# Side-chain changes in an antibody Fv against an HMA domain-containing protein

The target is an HMA domain-containing protein.

Target sequence: MTKKLTFKTNIKCNGCIATVTPFFQKNESIKKWSVDLESPDRVLTVELEGGKASEVENLIKEAGYVSEPIG

Starting Fv, with VH and VL each numbered sequentially: VH: QVQLVQSGAEVKKPGSSVKVSCKASGYTFTDSSISWVRQAPGQGLEYLGIISPSVDSTNYNEKFKGRVTITADKSTSTAYMELSSLRSEDTAVYYCARGPLVGDDDDESSNVWGQGTMVTVSS VL: DVVMTQSPLSLPVTLGQPASISCRSSQSLVDSNGYTFLYWFQQRPGQSPRRLIYELSNRDSGVPDRFSGSGSGTDFTLKISRVEAEDVGVYYCMQFLDADRTFGQGTKLEIK

Predicted complex (target, then binder):
């Protein structure tokens, strides 16, 4: 069962996306993800199949960024 | 396919307001922000503001000093830009544009603009 | 306010020749992480604008490789290595360092 999570982030540039990409690619629970780089909150959307919001937050932190779940 | 379709041309008197709509289709409306840019005849581009529908947050160009209000209706996947206290200098084509999504899917178009809405302000 | 100044404002070019458009910002567009928030847009006659270049030098999908962006923290250049007929239009630089966005005045590219 796939669930959709959203996060406020400080991921503000395409180079920042390149930094986080390998962290997301290594996690098999993450099926789809995107960042709205024009959003004031740099909203990250993640589709998970199994797993928790905290696992996504940990991946973002390991990449050197900050996140906060929305909702 | 991703599309932004705007409402039709408007003719307005000075001092009135105009509200332009921008209906999104072909993607999940709450995944992207919608920005607004205008272009006076024969002139360059001018940013008005942006809304992120997922968090209902906005940012506006200071130049407009509270004359602009940007809203979104998630149930109809439609963004709106309202400009009040219209002046002849507000005569322009008004564009909406979808903010780019960057991630694991390379097929999300980052360069999607509405067709533009001509607003003419004349006495 | 970050002021963006383009030159030239009008650029007649012979088909197949290179074109160069300059853009200058009133302050640095480099953020604390070293990324440069400078963008280029193209507007063909009668069409909506489209983004060509993001973050100084990266081409958007579908943008031909004859377009290239370069520059420093305040001085930027869009180059077209070999101008084609479909390149006619107005080119805008834009800064998006913080929440504000400001465009240059535009450079009208024409075939002479």

All structures here are computed, and every effect on binding is a prediction drawn from them, not a measurement.

## The light-chain loops and CDR-H1

Q: VL Y35, in CDR-L1, rests against target C13 and G15. What does VL Y35D do?

A: Predicted affinity is about the same, so the starting design remains the running best. Aspartate keeps the C13 contact but loses G15, while elsewhere VH E108 gains a salt bridge to target K32. The ring appears dispensable, unless that bridge masks its loss.

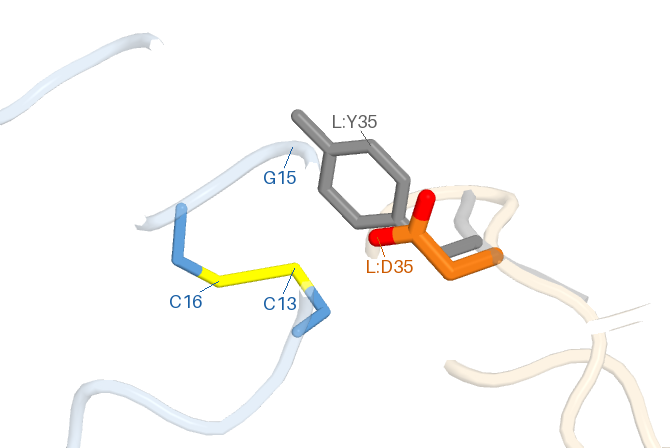
VL Y35D near target C13, G15 and C16, with the old side chain gray, the new one orange and target residues blue. Here and below, any dashes link polar atoms that lie close in one sampled model; the description keeps to bonds found in a majority of the models.

Q: What about VL Y35F, which removes only the hydroxyl from the ring lying on target C13 and G15?

A: The change is predicted to be neutral and is not kept. Phenylalanine touches the same residues, which suggests that the hydroxyl adds little.

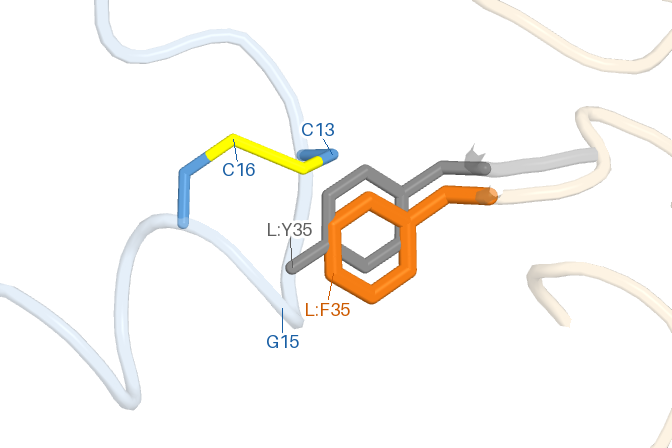
VL Y35F beside target C13, G15 and C16.

Q: VL R101, in CDR-L3, forms a salt bridge with target E38. How does VL R101N fare?

A: Predicted affinity falls, and arginine stays. The shorter, uncharged asparagine makes no lasting contact with the target, so the likely cost is the lost charge pair.

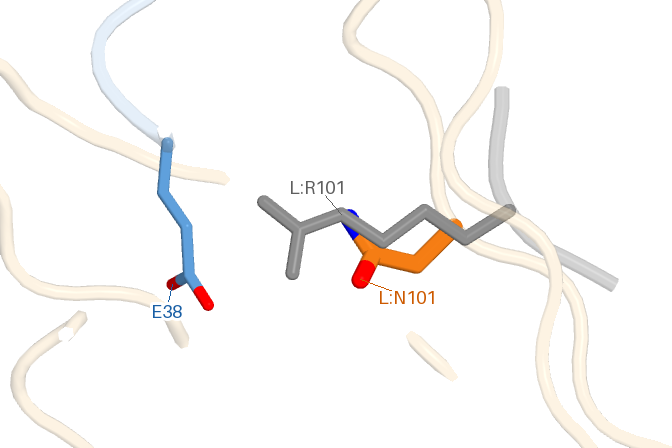
VL R101N and target E38.

Q: VH S33, in CDR-H1, hydrogen-bonds to target D36 through its backbone and its hydroxyl. What follows from VH S33R?

A: The variant scores far below the running best and is dropped. It cannot be placed reliably on the target, so its contacts are unknown. Although arginine complements aspartate in charge, it is probably too large for the space that serine fills.

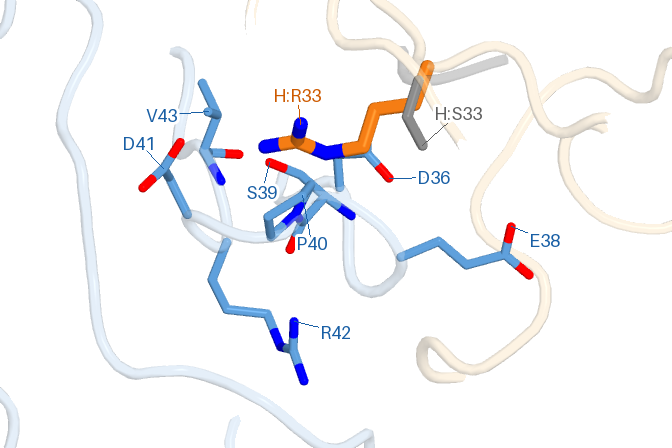
VH S33R laid onto the earlier design's pose, with target D36 and E38 through V43.

Q: VH D31, in the same loop, makes a salt bridge to target K4. What is the effect of VH D31H?

A: Predicted affinity hardly moves, and aspartate is retained. Histidine gives up the bridge and lies against target T45. The new contact may offset the loss, or the bridge may be worth little.

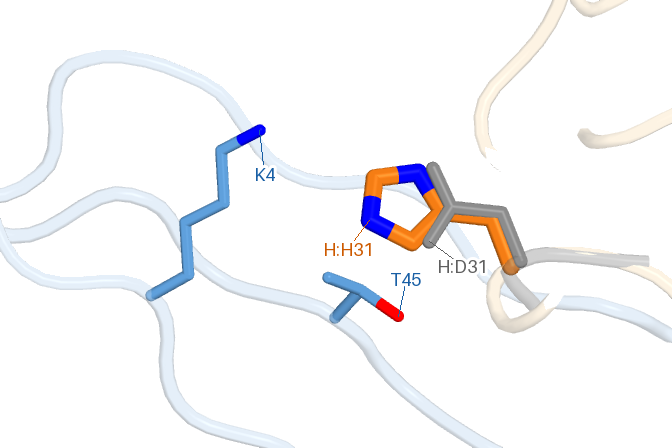
VH D31H with target K4 and T45.

## CDR-H3 and the loops around it

Q: VH D104, in CDR-H3, touches target K32 and W33 and hydrogen-bonds to the W33 backbone through both main chain and side chain. What happens with VH D104S?

A: Predicted affinity rises, and this variant becomes the running best. Serine preserves the hydrogen bonding and packing at W33 but no longer touches K32. A small neutral hydroxyl may suit this strand better than a carboxylate, which is costly to strip of water.

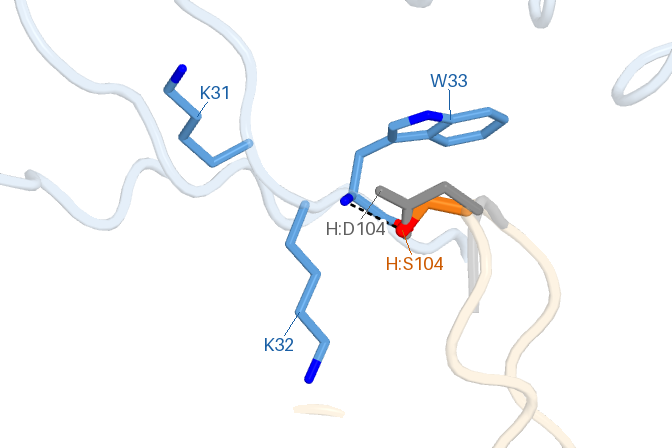
VH D104S alongside target K31, K32 and W33.

Q: In the running best, VH V55 of CDR-H2 sits against target V43 and I70. How does VH V55P compare?

A: It scores about level and is not carried forward. Proline holds on to I70 but loses V43, and VH E108 gains a salt bridge to target K32. Either compact nonpolar residue seems adequate for this patch.

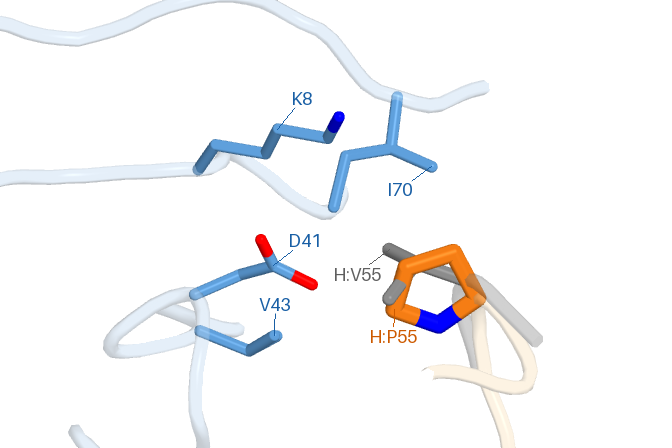
VH V55P among target K8, D41, V43 and I70.

Q: VL R101 still pairs with target E38. What does VL R101K do?

A: The change is predicted to be neutral, so arginine remains. Lysine forms the same salt bridge. Read alongside the asparagine variant, this suggests that a positive charge within reach of E38 matters more than the shape of the group carrying it.

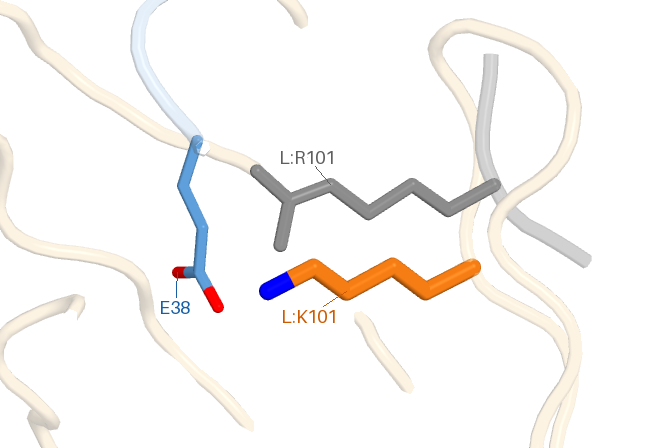
VL R101K and target E38.

Q: The ring of VL Y35 still covers target C13 and G15. How does VL Y35S fare?

A: Predicted affinity is higher, and the change joins VH D104S in the running best. Serine touches only C13, as aspartate does, so contacts alone do not explain the gain. A small uncharged side chain may fit more easily than a ring or a carboxylate, though those were compared without VH D104S.

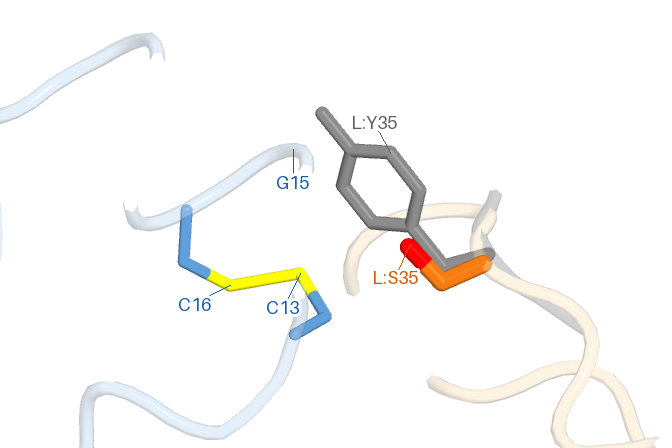
VL Y35S beside target C13, G15 and C16.

Q: VH P100, in CDR-H3, leans on target E38. What comes of VH P100H?

A: The variant is expected to be a stronger binder and becomes the running best. Histidine keeps the E38 contact, and its backbone hydrogen-bonds to target D36 and to the main chain of target L37. Elsewhere, VH T28 gains a hydrogen bond to target K4, while VL E55 loses its bond to target N14. Proline restricts the backbone and lacks an amide hydrogen, so replacing it plausibly lets the loop pair more closely with the target.

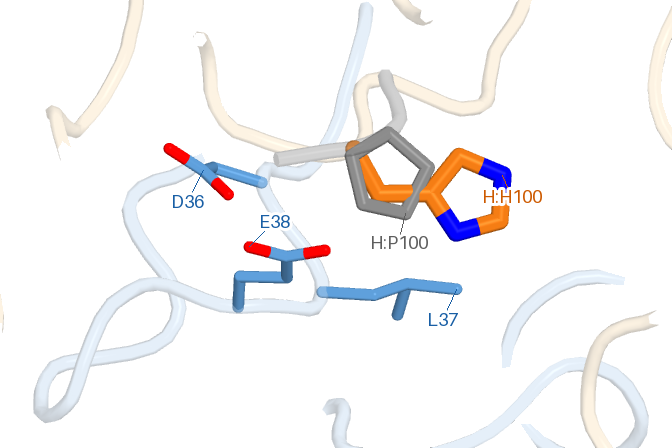
VH P100H with target D36, L37 and E38.

Q: Next door, VH G99 only grazes target D36 and E38. What does VH G99A do?

A: It is predicted to be deleterious, and glycine stays. Alanine presses against E38, the VH H100 backbone switches its hydrogen bond from D36 to E38, and VH S52 loses its bond to target S39. Even a methyl group seems enough to disturb this network.

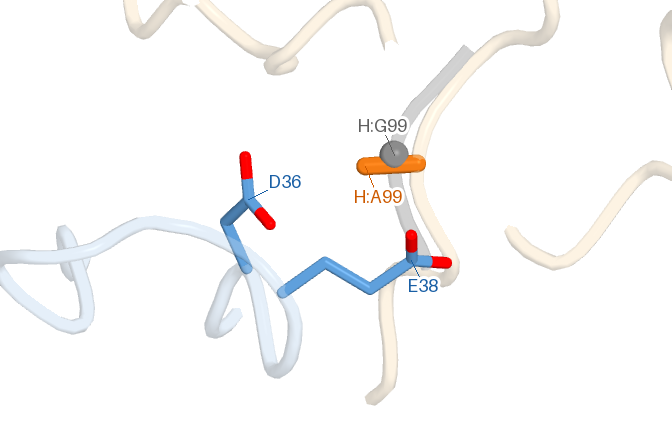
VH G99A near target D36 and E38.

Q: VH H100 bonds through its backbone to target D36 and L37 and touches E38. How does VH H100Y compare?

A: Predicted affinity is lower, so histidine is kept. Tyrosine retains the L37 bond and lies against L37 and E38, but the D36 bond disappears, as does that between VH T28 and target K4. Meanwhile, VH V55 reaches target V43 and VL E55 regains its bond to target N14. The larger ring may shift the loop away from D36, at a cost these gains do not repay.

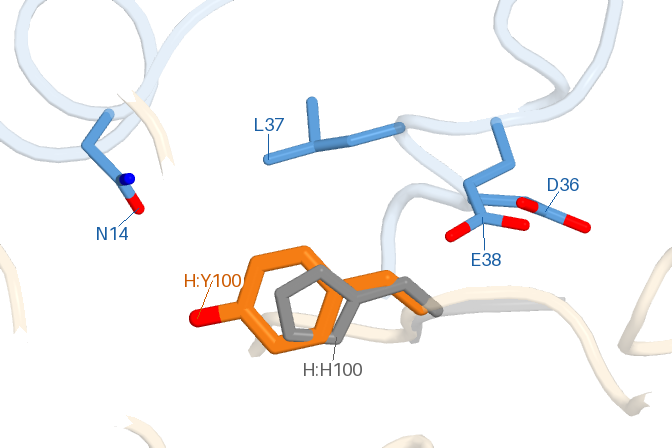
VH H100Y with target N14, D36, L37 and E38.

## CDR-H2 and its heavy-chain neighbors

Q: VH S57, in CDR-H2, hydrogen-bonds to target D41. What is the effect of VH S57D?

A: Predicted affinity is essentially unchanged, and serine stays. The new aspartate touches D41, replacing the hydrogen bond with a close approach of like charges. The contacts do not explain why this is tolerated, though water may screen the repulsion.

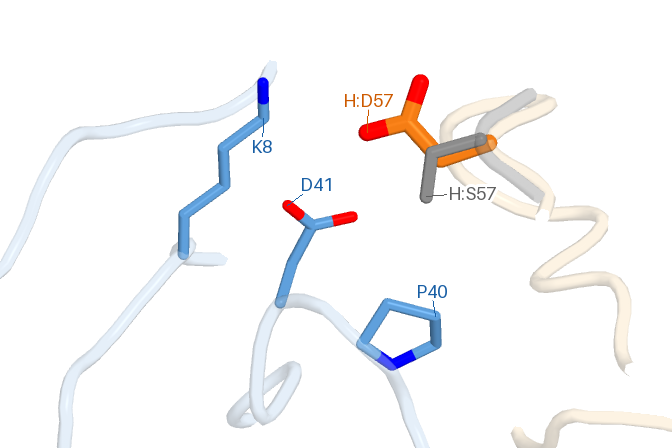
VH S57D near target K8, P40 and D41.

Q: VH S54 makes only glancing contact with target V43 and I70. What happens with VH S54A?

A: The variant scores on a par with the running best and is set aside. Alanine settles against V43, while VL F37 loses contact with target C13. The hydroxyl seems unnecessary, and the added nonpolar contact brings no evident net benefit.

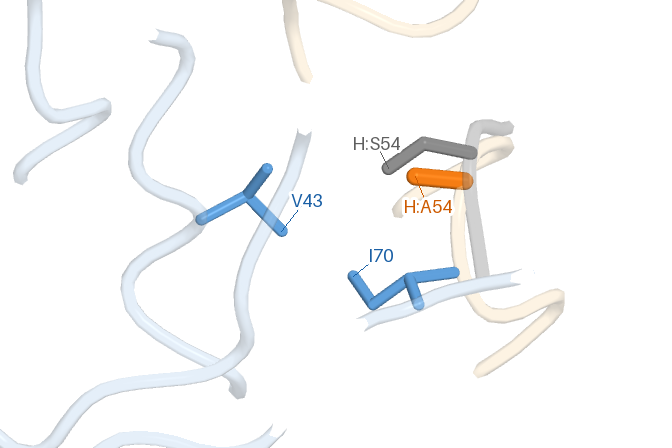
VH S54A with target V43 and I70.

Q: VH N59 just brushes target P40. How does VH N59I fare?

A: This change is predicted to be neutral and is not adopted. Isoleucine makes fuller contact with P40, and the framework residue VL Y54 gains a hydrogen bond to target N14. A nonpolar side chain suits a proline ring, but this contact appears to carry little weight.

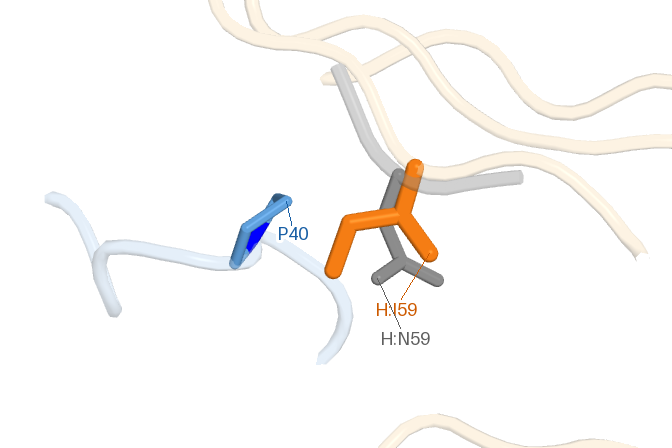
VH N59I and target P40.

Q: VH V55 now lies against target K8, D41 and I70. What does VH V55P do in this setting?

A: Predicted affinity again holds steady, and valine remains. Proline touches the same residues, and VL R101 adds packing against target E38. Similar results in both backgrounds suggest that this part of the loop accepts proline's rigidity.

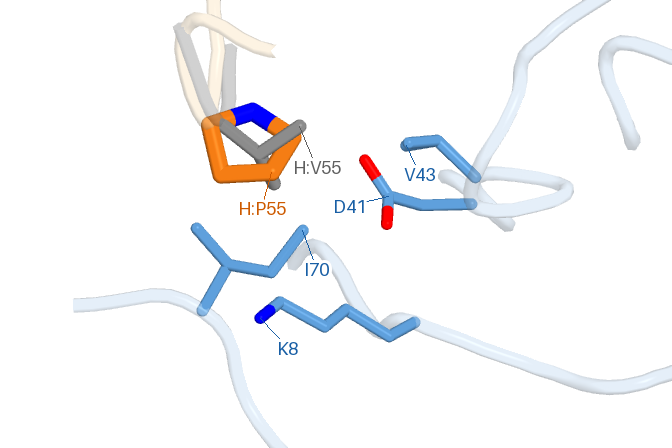
VH V55P among target K8, D41, V43 and I70.

Q: VH G103, in CDR-H3, scarcely reaches target W33 and S34. What follows from VH G103L?

A: The variant is expected to be a weaker binder, so glycine is retained. Leucine engages those residues no more than glycine does, and the VH H100 backbone trades its bond to target D36 for a bond to target E38. Glycine probably permits a loop shape that leucine disturbs.

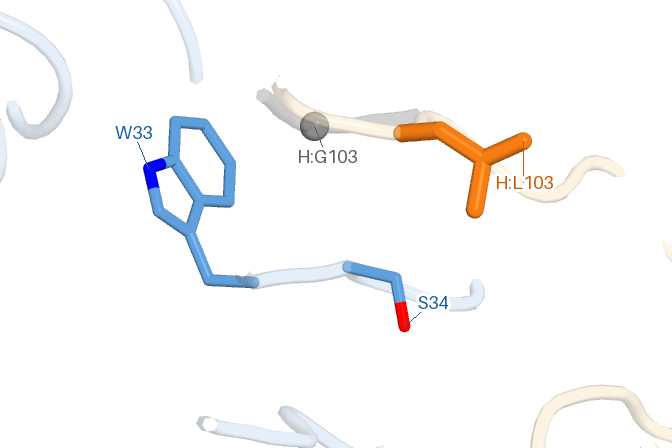
VH G103L beside target W33 and S34.

Q: VH S33 hydrogen-bonds to target D36 and now also touches target S39. What does VH S33K do?

A: Predicted affinity falls sharply, and serine stays. The modeled complex is too uncertain for contacts to be read. As with arginine, the likely trouble is a long side chain in a tight site, together with the loss of serine's hydroxyl.

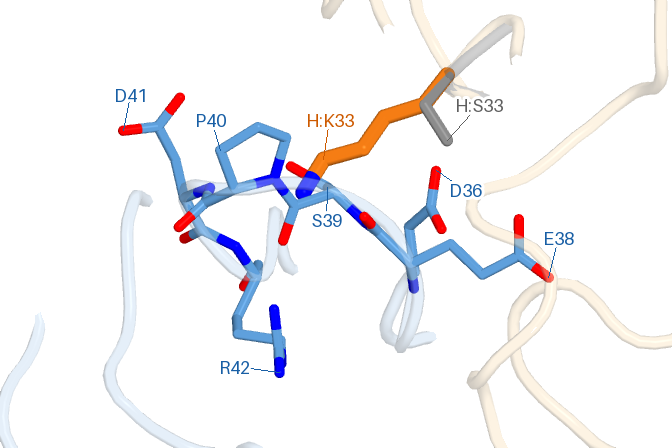
VH S33K laid onto the earlier design's pose, with target D36 and E38 through R42.

## The whole interface

The best design overall carries VH D104S + VH P100H + VL Y35S. Its predicted affinity is far higher than that of the start, and its interface is modeled with confidence.

Its sequence: VH: QVQLVQSGAEVKKPGSSVKVSCKASGYTFTDSSISWVRQAPGQGLEYLGIISPSVDSTNYNEKFKGRVTITADKSTSTAYMELSSLRSEDTAVYYCARGHLVGSDDDESSNVWGQGTMVTVSS VL: DVVMTQSPLSLPVTLGQPASISCRSSQSLVDSNGSTFLYWFQQRPGQSPRRLIYELSNRDSGVPDRFSGSGSGTDFTLKISRVEAEDVGVYYCMQFLDADRTFGQGTKLEIK

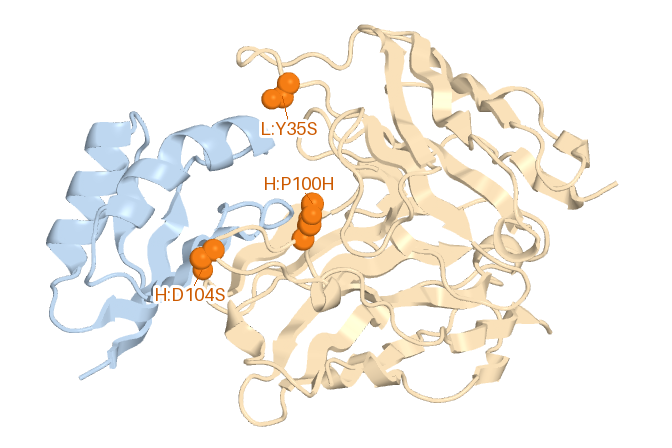
The final complex, with the target pale blue, the binder pale orange and the side chains that differ from the start as orange spheres.

The predictions favor a binder whose CDR-H3 backbone pairs with the target from W33 to L37. VH H100 bonds to target D36 and L37, VH V102 to target V35, and VH S104 to target W33. Histidine is preferred over proline or tyrosine at VH 100, and serine over aspartate at VH 104. Glycine is favored at VH 99 and 103. Each CDR-H3 change that lowers predicted affinity also loses the bond from VH 100 to target D36, which suggests that it is worth preserving.

Around this core, the target's acidic residues call for different partners. Target D36 favors a small hydrogen-bonding serine at VH 33, whereas target E38 favors a long positive side chain, arginine or lysine, at VL 101. Beside target C13, small neutral serine scores best of the residues tried at VL 35. The changes tried at VH 31, 54, 55, 57 and 59 make little predicted difference.

Above all, the predictions argue against arginine or lysine at VH 33. They also disfavor added bulk at VH 99 or 103 and loss of the positive charge at VL 101.